# Reading the interface between a minibinder and a core-binding domain protein

The target is a core-binding (CB) domain-containing protein from Ktedonobacteria, and the sequence used may be a single domain of it. Its site is made of helices and loops, with exposed hydrophobic side chains among charged and polar ones.

Target sequence: MLYEAVERLDALMAIGEKRGRAKAEARARGEPTFSFTDQRIHSFQTRSTYQDVIMRFLKWCRAQFGLNRLADIDIRADKLVCAYLEERITQQYSAWTLRTERAALRLFFQRRDLAASVVLPPRHLNAITRSRHPVERDRHIQPEHWRSLIDFCLGCGLRREEVRDVRVRDVYRRRDGVLVVQVVRGKGGKWREAPVLPDQEAQILAVIAGRKPEERIFPHLPEHLDIHACRRTYAQHLYQHLSEYALPALTRPLQMSEVDLSAALQVSQALGHERIDVVILYYLT

Starting binder, a leading loop followed by three helices: STPVKNPEKNAEVLLTQWRELRAELEADPSDEEALESGRGYHRIGARFMEAVREAGQADEARMARLRRVSNELYDAVQEAERQR

Predicted complex (target, then binder):
């Protein structure tokens, strides 16, 4: 079985081949270019990552069901992959890990819709959970001890250095009724107002209640909490709140035809990024 | 191909941002953030124009305006790069 899997992976290798020709052909057929895949492997790093995923899955199939032949797995692939991913969701693996695993399995079995019925956890929630347990040094960090910090970061999307510097007086309600967090010295020294997500206003107001205006909200930050993951979650939720469009499922990249550029621009401004391509290609996927 | 949602509204966002970034780069070619934003908006605008054309939604006057303003931004980006 493991030898059969190595042979299949070897057959999928496309190192040195350009995806541009295949993208042009997909574009000519009207297929979306953001979500394009030729179902091939184009780097050694991807090969190594996908091989690790496939071997873990195949060993699980053998251990759980005694399946020794790839042919016997192939005919049951959707049920087996669904059960595997659901077990790993229960074990609280990160959304990033689970998306990588499903992508590798979809490529290995050559089925783009494989395990589509499995609802993967939100990326940013899993990134916070992963920060609890990804390495031995981090297993003692409990998110409940950092609840107010996590809620704040989910609500306003500040960078780590901005969270360090934010003061009580920087949180205020504008005349239009929107609660905002002011960033006085953002990246490049630029000022901005980050709108607070409506669902997070109560948590942010609670953390500043009764405190002096000049007081730093979070004078002590944990070194290993992934604040950037909270920032990505904020971006996605702010986009969903602002957009006139229903956001498609986060199981695939947005097509350019699906993007609400007005909402993406407002997210770009809220994050202190002026690069709309980073928002669309990195934060909203 | 998939229809582009609100192509007129999305086009106006691009035109506004392209004009503002071009002006910023012309006023200060050493502004690294404006340069990187100019590259990003030029790239996203190219993908938007491609999606509109592929969907059969290309209004010729709108597309000509988009190309012109995008090219003006790109010229400012290239000039700022040349001065480095």
């Amino acid at each position: 079985m493991l030898y059969e899997a190595v042979e299949r992976l070897d057959a999928l290798m496309a190192i040195g081949e350009k995806r541009g020709r295949a993208k042009a052909e997909a574009r000519a057929r009207g297929e979306p270019t953001f979500s394009f895949t030729d179902q091939r492997i184009h780097s050694f790093q991807t090969r190594s990552t996908y091989q690790d995923v496939i071997m873990r899955f195949l060993k699980w199939c053998r251990a759980q069901f005694g399946l020794n032949r790839l042919a016997d797995i192939d005919i049951r692939a959707d049920k087996l992959v669904c059960a595997y991913l659901e077990e790993r969701i229960t074990q609280q693996y990160s959304a990033w890990t689970l998306r990588t695993e499903r992508a590798a399995l979809r490529l290995f079995f050559q089925r783009r819709d494989l395990a589509a019925s499995v609802v993967l956890p939100p990326r940013h929630l899993n990134a916070i959970t992963r920060s609890r347990h990804p390495v031995e040094r981090d297993r003692h960090i409990q998110p409940e001890h950092w609840r107010s910090l996590i809620d704040f970061c989910l609500g306003c999307g500040l960078r780590r250095e901005e969270v360090r510097d934010v003061r009580v007086r920087d949180v205020y309600r504008r005349r239009d009724g929107v609660l905002v967090v002011q960033v006085v010295r953002g990246k490049g020294g630029k000022w901005r107002e980050a709108p607070v997500l409506p669902d997070q206003e109560a948590q942010i107001l609670a953390v500043i209640a009764g405190r002096k205006p000049e007081e730093r909200i979070f004078p002590h930050l944990p070194e290993h909490l992934d604040i950037h993951a909270c920032r990505r979650t904020y971006a996605q939720h702010l986009y969903q709140h602002l957009s006139e469009y229903a956001l498609p499922a986060l199981t695939r990249p947005l097509q350019m035809s699906e993007v609400d550029l007005s909402a993406a621009l407002q997210v770009s401004q809220a994050l202190g990024h002026e690069r709309i391509d980073v928002v669309i290609l990195y934060y909203l996927t | 191909s998939t229809p582009v949602k609100n192509p007129e509204k999305n086009a106006e966002v691009l035109l506004t941002q392209w004009r503002e970034l071009r002006a910023e780069l012309e006023a200060d070619p050493s502004d690294e953030e404006a340069l990187e934003s100019g590259r990003g908006y030029h790239r996203i605008g190219a993908r938007f124009m491609e999606a509109v054309r592929e969907a059969g939604q290309a209004d010729e006057a709108r597309m000509a305006r988009l190309r012109r303003v995008s090219n003006e931004l790109y010229d400012a980006v290239q000039e700022a790069e040349r001065q480095r």

Everything said here about structures and binding comes from computational prediction, not from measurement. Each variant carries mutations in the template, meaning the best binder so far.

## The leading loop and the patch around target M256

What does K to V at position 5 do to affinity for the target?

It raises the predicted affinity. The binder's K5 lies against target Y245 and hydrogen-bonds to it through the backbone. V5 gives up that bond but keeps a backbone pairing with target S257 and, in a shifted pose, nestles among target Y245, E258, V259 and D260. The compact, branched side chain seems to fit well enough to offset hydrogen bonds lost by binder N6. V5 enters the template.

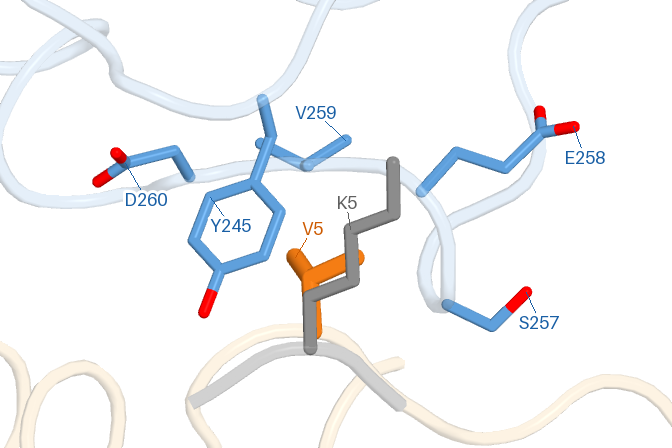
K to V at position 5 beside target Y245 and S257 to D260, with the old binder laid onto the new pose (old side chain gray, new orange, target blue). These views use one predicted model apiece and draw its polar contacts as dashes; a bond that most other predictions lack is treated as absent in the text.

What is the likely effect of F to R at position 48?

Likely a large loss in binding. F48, on the binder's second helix, rests on target M256, whereas the arginine variant cannot be placed reliably. A charge is probably unwelcome beside this hydrophobic methionine.

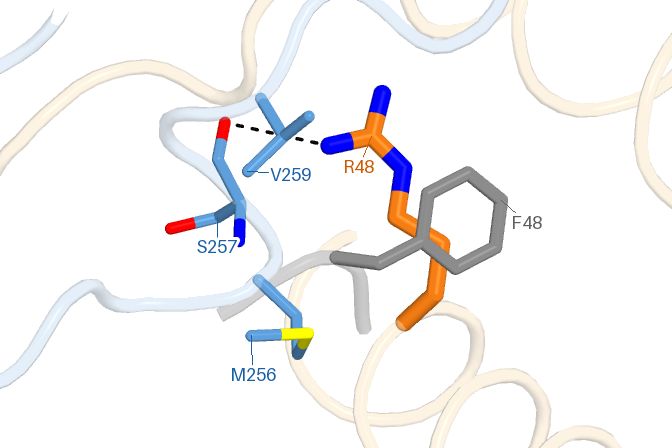
F to R at position 48, with target M256, S257 and V259.

How is binding affected by T to R at position 2, R to E at position 65 and Q to E at position 78?

Positively, in the prediction. Binder T2 touches target S257, while R2 reaches target Q92 and hydrogen-bonds to it as the pose shifts. Positions 65 and 78, on the third helix, make no lasting target contact before or after. The long arginine is a plausible contributor, though its effect is not isolated. All three mutations are kept.

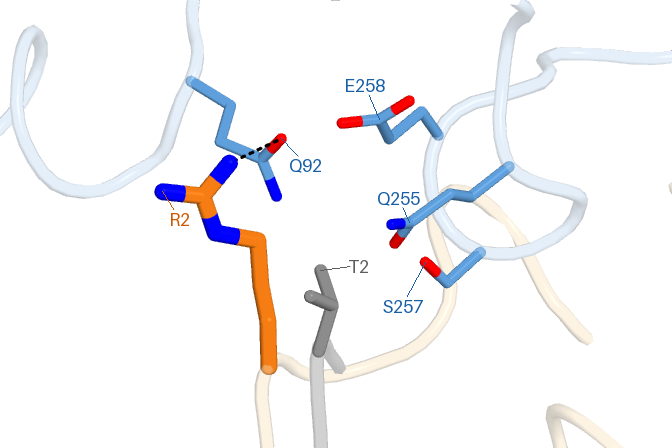
T to R at position 2, with target Q92, Q255, S257 and E258.

What is the expected affinity change for A to G at position 51?

A decrease is expected. Binder A51 grazes target M256 and S257, while G51, in a shifted pose, grazes only S257. Glycine removes a methyl group and may also loosen the second helix.

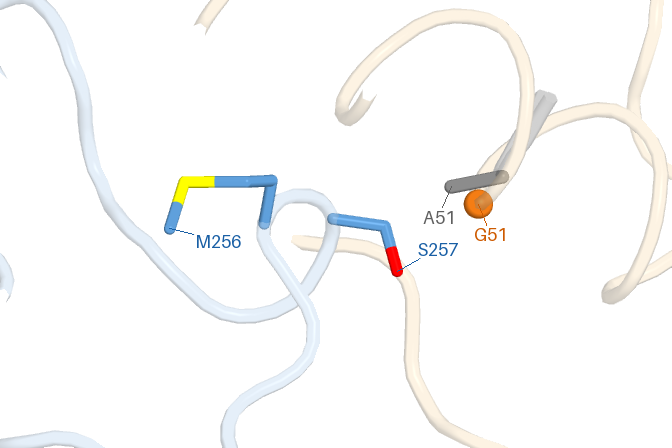
A to G at position 51, with target M256 and S257.

## Along the first and second helices

Is this binder improved by N to Y at position 10, L to I at position 14 and E to Y at position 33?

It appears not; predicted binding worsens greatly. In the template, N10 hydrogen-bonds to the backbone of target V259 and L261, L14 leans on target L261, and E33 forms a salt bridge with target K190. The variant has no dependable pose. Bulky tyrosines may be unable to replace those polar contacts, but no single mutation can be blamed.

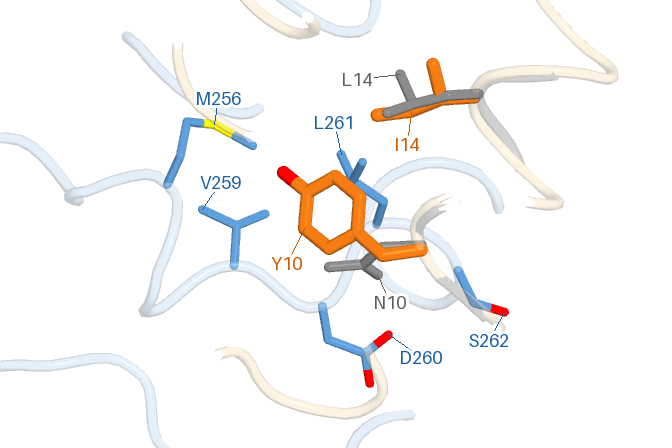
N to Y at position 10 and L to I at position 14, laid onto the template's pose near target V259 and L261.

What do N to D at position 10, E to P at position 36 and R to E at position 47 do to binding?

They severely impair modelled binding. The template's E36 pairs with target R275 and its R47 lies against target M256, but the variant's placement is too uncertain to show new contacts. Aspartate lacks the amide hydrogens that binder N10 can offer a backbone, and proline both removes a charge and disrupts helices. Either could contribute, as could the charge reversal at position 47.

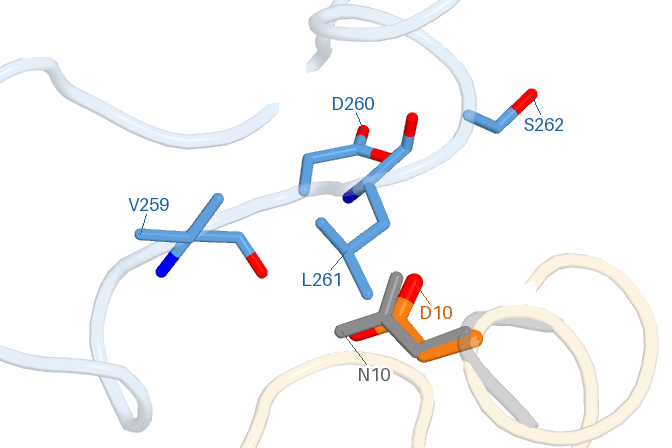
N to D at position 10, laid onto the template's pose near target V259 to S262.

Can you say what H to L at position 42 does to affinity?

It raises the computed affinity. Neither residue makes steady contact with the target, although nearby binder I44 gains a contact with target L261. The benefit may be indirect, perhaps because leucine stabilizes the second helix. L42 joins the template.

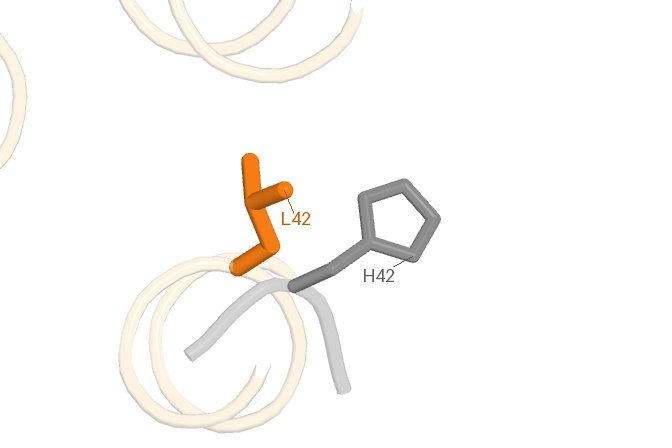
H to L at position 42, with no target residue close enough to draw.

What is the likely effect of E to A at position 8, F to Y at position 48 and S to A at position 70?

Likely a loss in binding. Binder Y48 only brushes target M256, where F48 sits firmly, and binder I44 loses target L261. Positions 8 and 70 have no steady target contact in either form, so any effect of theirs is probably indirect. This variant alone cannot separate the causes.

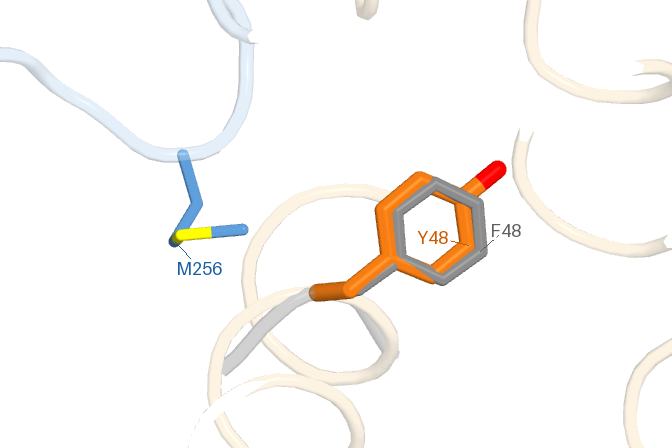
F to Y at position 48 beside target M256, with the old binder laid onto the new pose.

How is binding affected by Q to H at position 17, F to L at position 48 and A to M at position 51?

Very negatively, by prediction. Binder H17 keeps the contact with target L265, but L48 only skims target M256, L261 and I280, while M51 presses on target M256 and S257. The pose shifts, and binder V5 loses its backbone pairing with target S257. The redistributed bulk may pull the leading loop out of place, at a cost that a new salt bridge from binder D31 to target K190 does not repay.

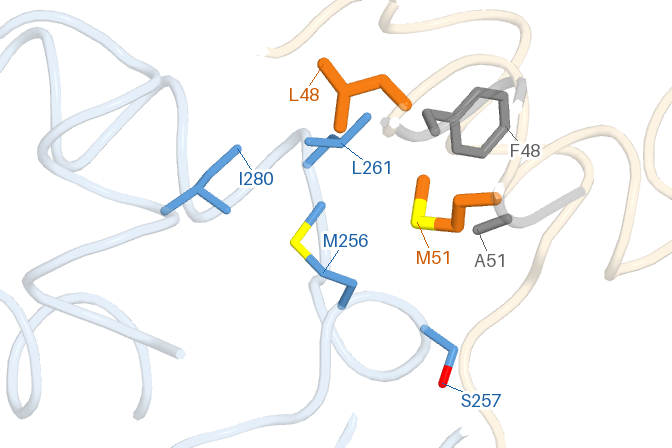
A to M at position 51 and F to L at position 48 near target M256, S257, L261 and I280, with the old binder laid onto the new pose.

## The loops and their neighboring helices

What is the expected affinity change for R to Q at position 2, V to L at position 13 and R to A at position 47?

A large decrease is expected. In the current template, R2 hydrogen-bonds to target Q92 and forms a salt bridge with target E258, despite the like charge of target R252 nearby. Q2 trades these for a hydrogen bond to target S257. Binder L13 still meets target L261 and S262, and binder A47 still meets target M256. The lost charge pair is a reasonable suspect, though the other mutations may matter too.

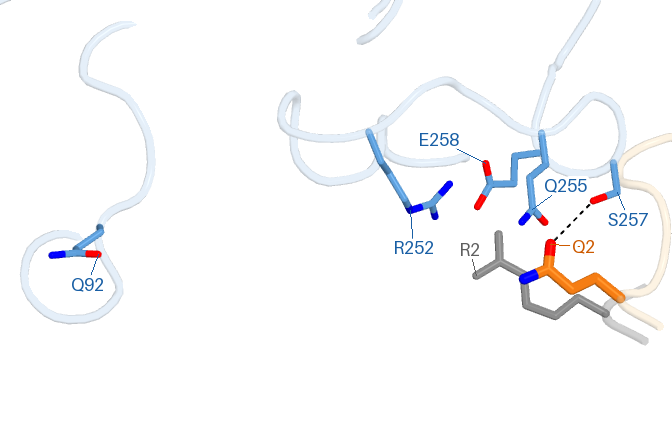
R to Q at position 2, with target Q92, R252, S257 and E258.

Is this binder improved by S to D at position 30?

It appears not; predicted binding hardly changes. Neither side chain engages the target steadily from this loop, so the added charge presumably has little to act on. The template keeps S30.

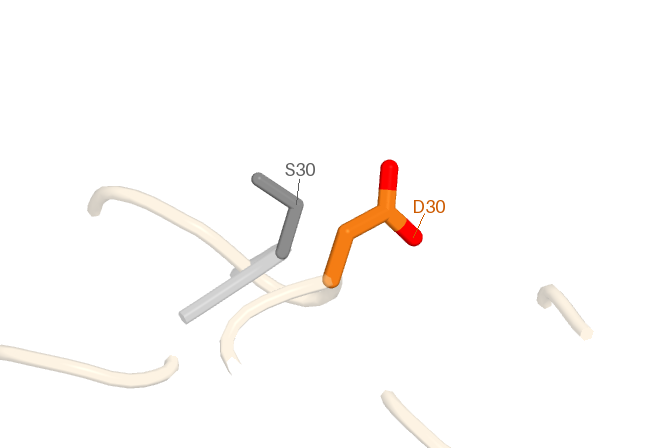
S to D at position 30, with no target residue close enough to draw.

## The helix faces over target M256 and L261

What does A to G at position 51 do to binding in the current template?

It impairs predicted binding. Binder A51 now sits against target M256. G51 loses that contact and only grazes target S257, while binder I44 slips off target L261. As before, alanine's methyl group or its preference for helices seems useful.

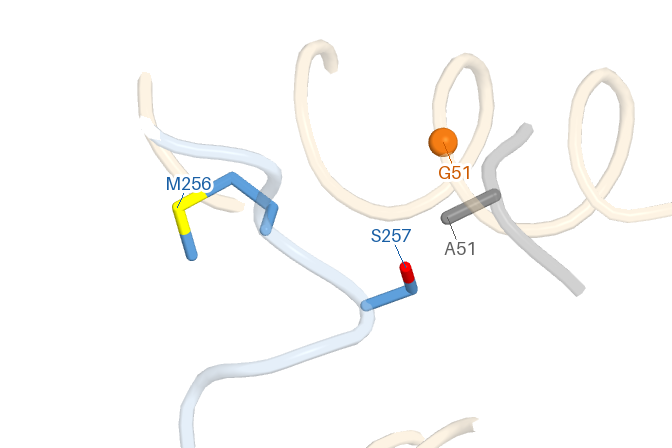
A to G at position 51, with target M256 and S257.

What does A to F at position 51 do to affinity for the target?

It sharply lowers the predicted affinity. Binder F51 still contacts target M256, but binder I44 loses target I276. The ring may be too large to let the second helix seat properly.

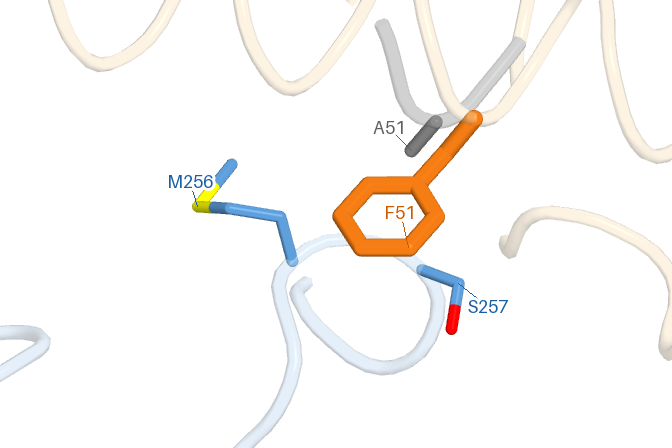
A to F at position 51, with target M256 and S257.

What is the likely effect of R to W at position 2, V to I at position 13 and Q to N at position 17?

Likely a large loss in binding. Binder W2 lacks arginine's hydrogen bond and salt bridge, making only glancing contact with target Q45, S257 and E258. Binder I13 extends to target L265, which the shorter N17 now scarcely reaches. The result fits a preference for arginine at position 2 without isolating it.

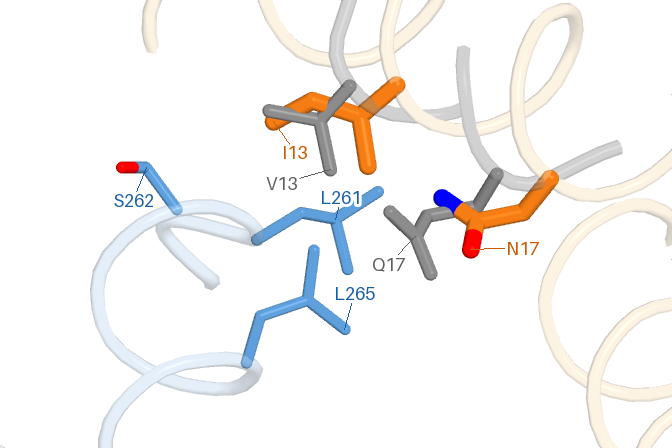
V to I at position 13 and Q to N at position 17, with target L261, S262 and L265.

How is binding affected by F to Y at position 48 alone?

It isn't, really, in the prediction. Binder Y48 touches target M256 only lightly and binder I44 loses target L261, while binder N6 gains a hydrogen bond to target D260. Tyrosine thus seems tolerated, and the earlier loss with Y48 probably involves the mutations at positions 8 or 70, or the combination. The contact between I44 and target L261 also looks dispensable. The template keeps F48.

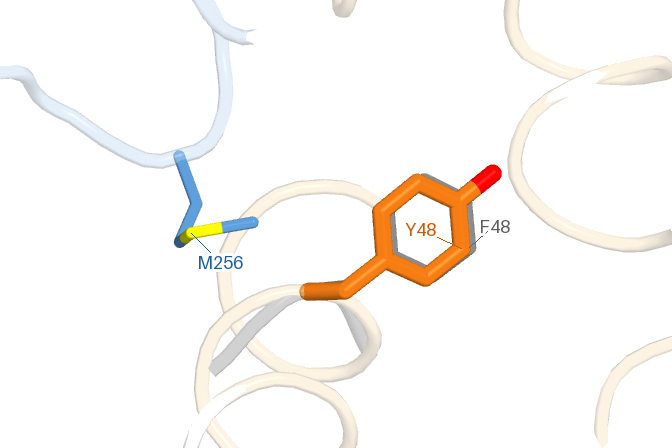
F to Y at position 48, with target M256.

## The whole interface

The best design carries R2, V5, L42, E65 and E78, and is predicted to bind far better than the starting binder.

Final sequence: SRPVVNPEKNAEVLLTQWRELRAELEADPSDEEALESGRGYLRIGARFMEAVREAGQADEARMAELRRVSNELYDAVEEAERQR

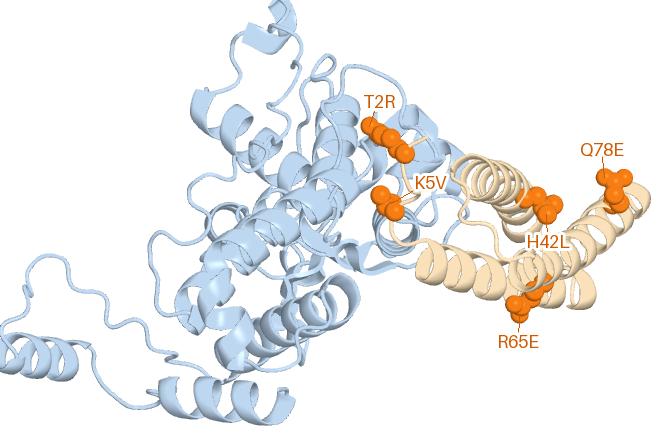
The final complex, with the target pale blue, the binder pale orange and side chains that differ from the start as orange spheres.

In the binder's leading loop, the predictions favor a compact valine at position 5, its backbone paired with target S257, and probably an arginine at position 2 reaching target Q92 and E258. On the first helix, the favored design keeps the N10 amide against the target backbone and hydrophobic V13 and L14 on target L261.

On the second helix, binder I44 spans target M256, L261, I276 and I280, while binder E33, E36 and R43 complement target K190, R275 and D277, respectively. The predictions favor leucine over histidine at position 42, an aromatic ring at 48 and a small alanine at 51. They disfavor arginine at 48, either glycine or bulk at 51, and combinations that replace N10 along with a salt-bridging glutamate.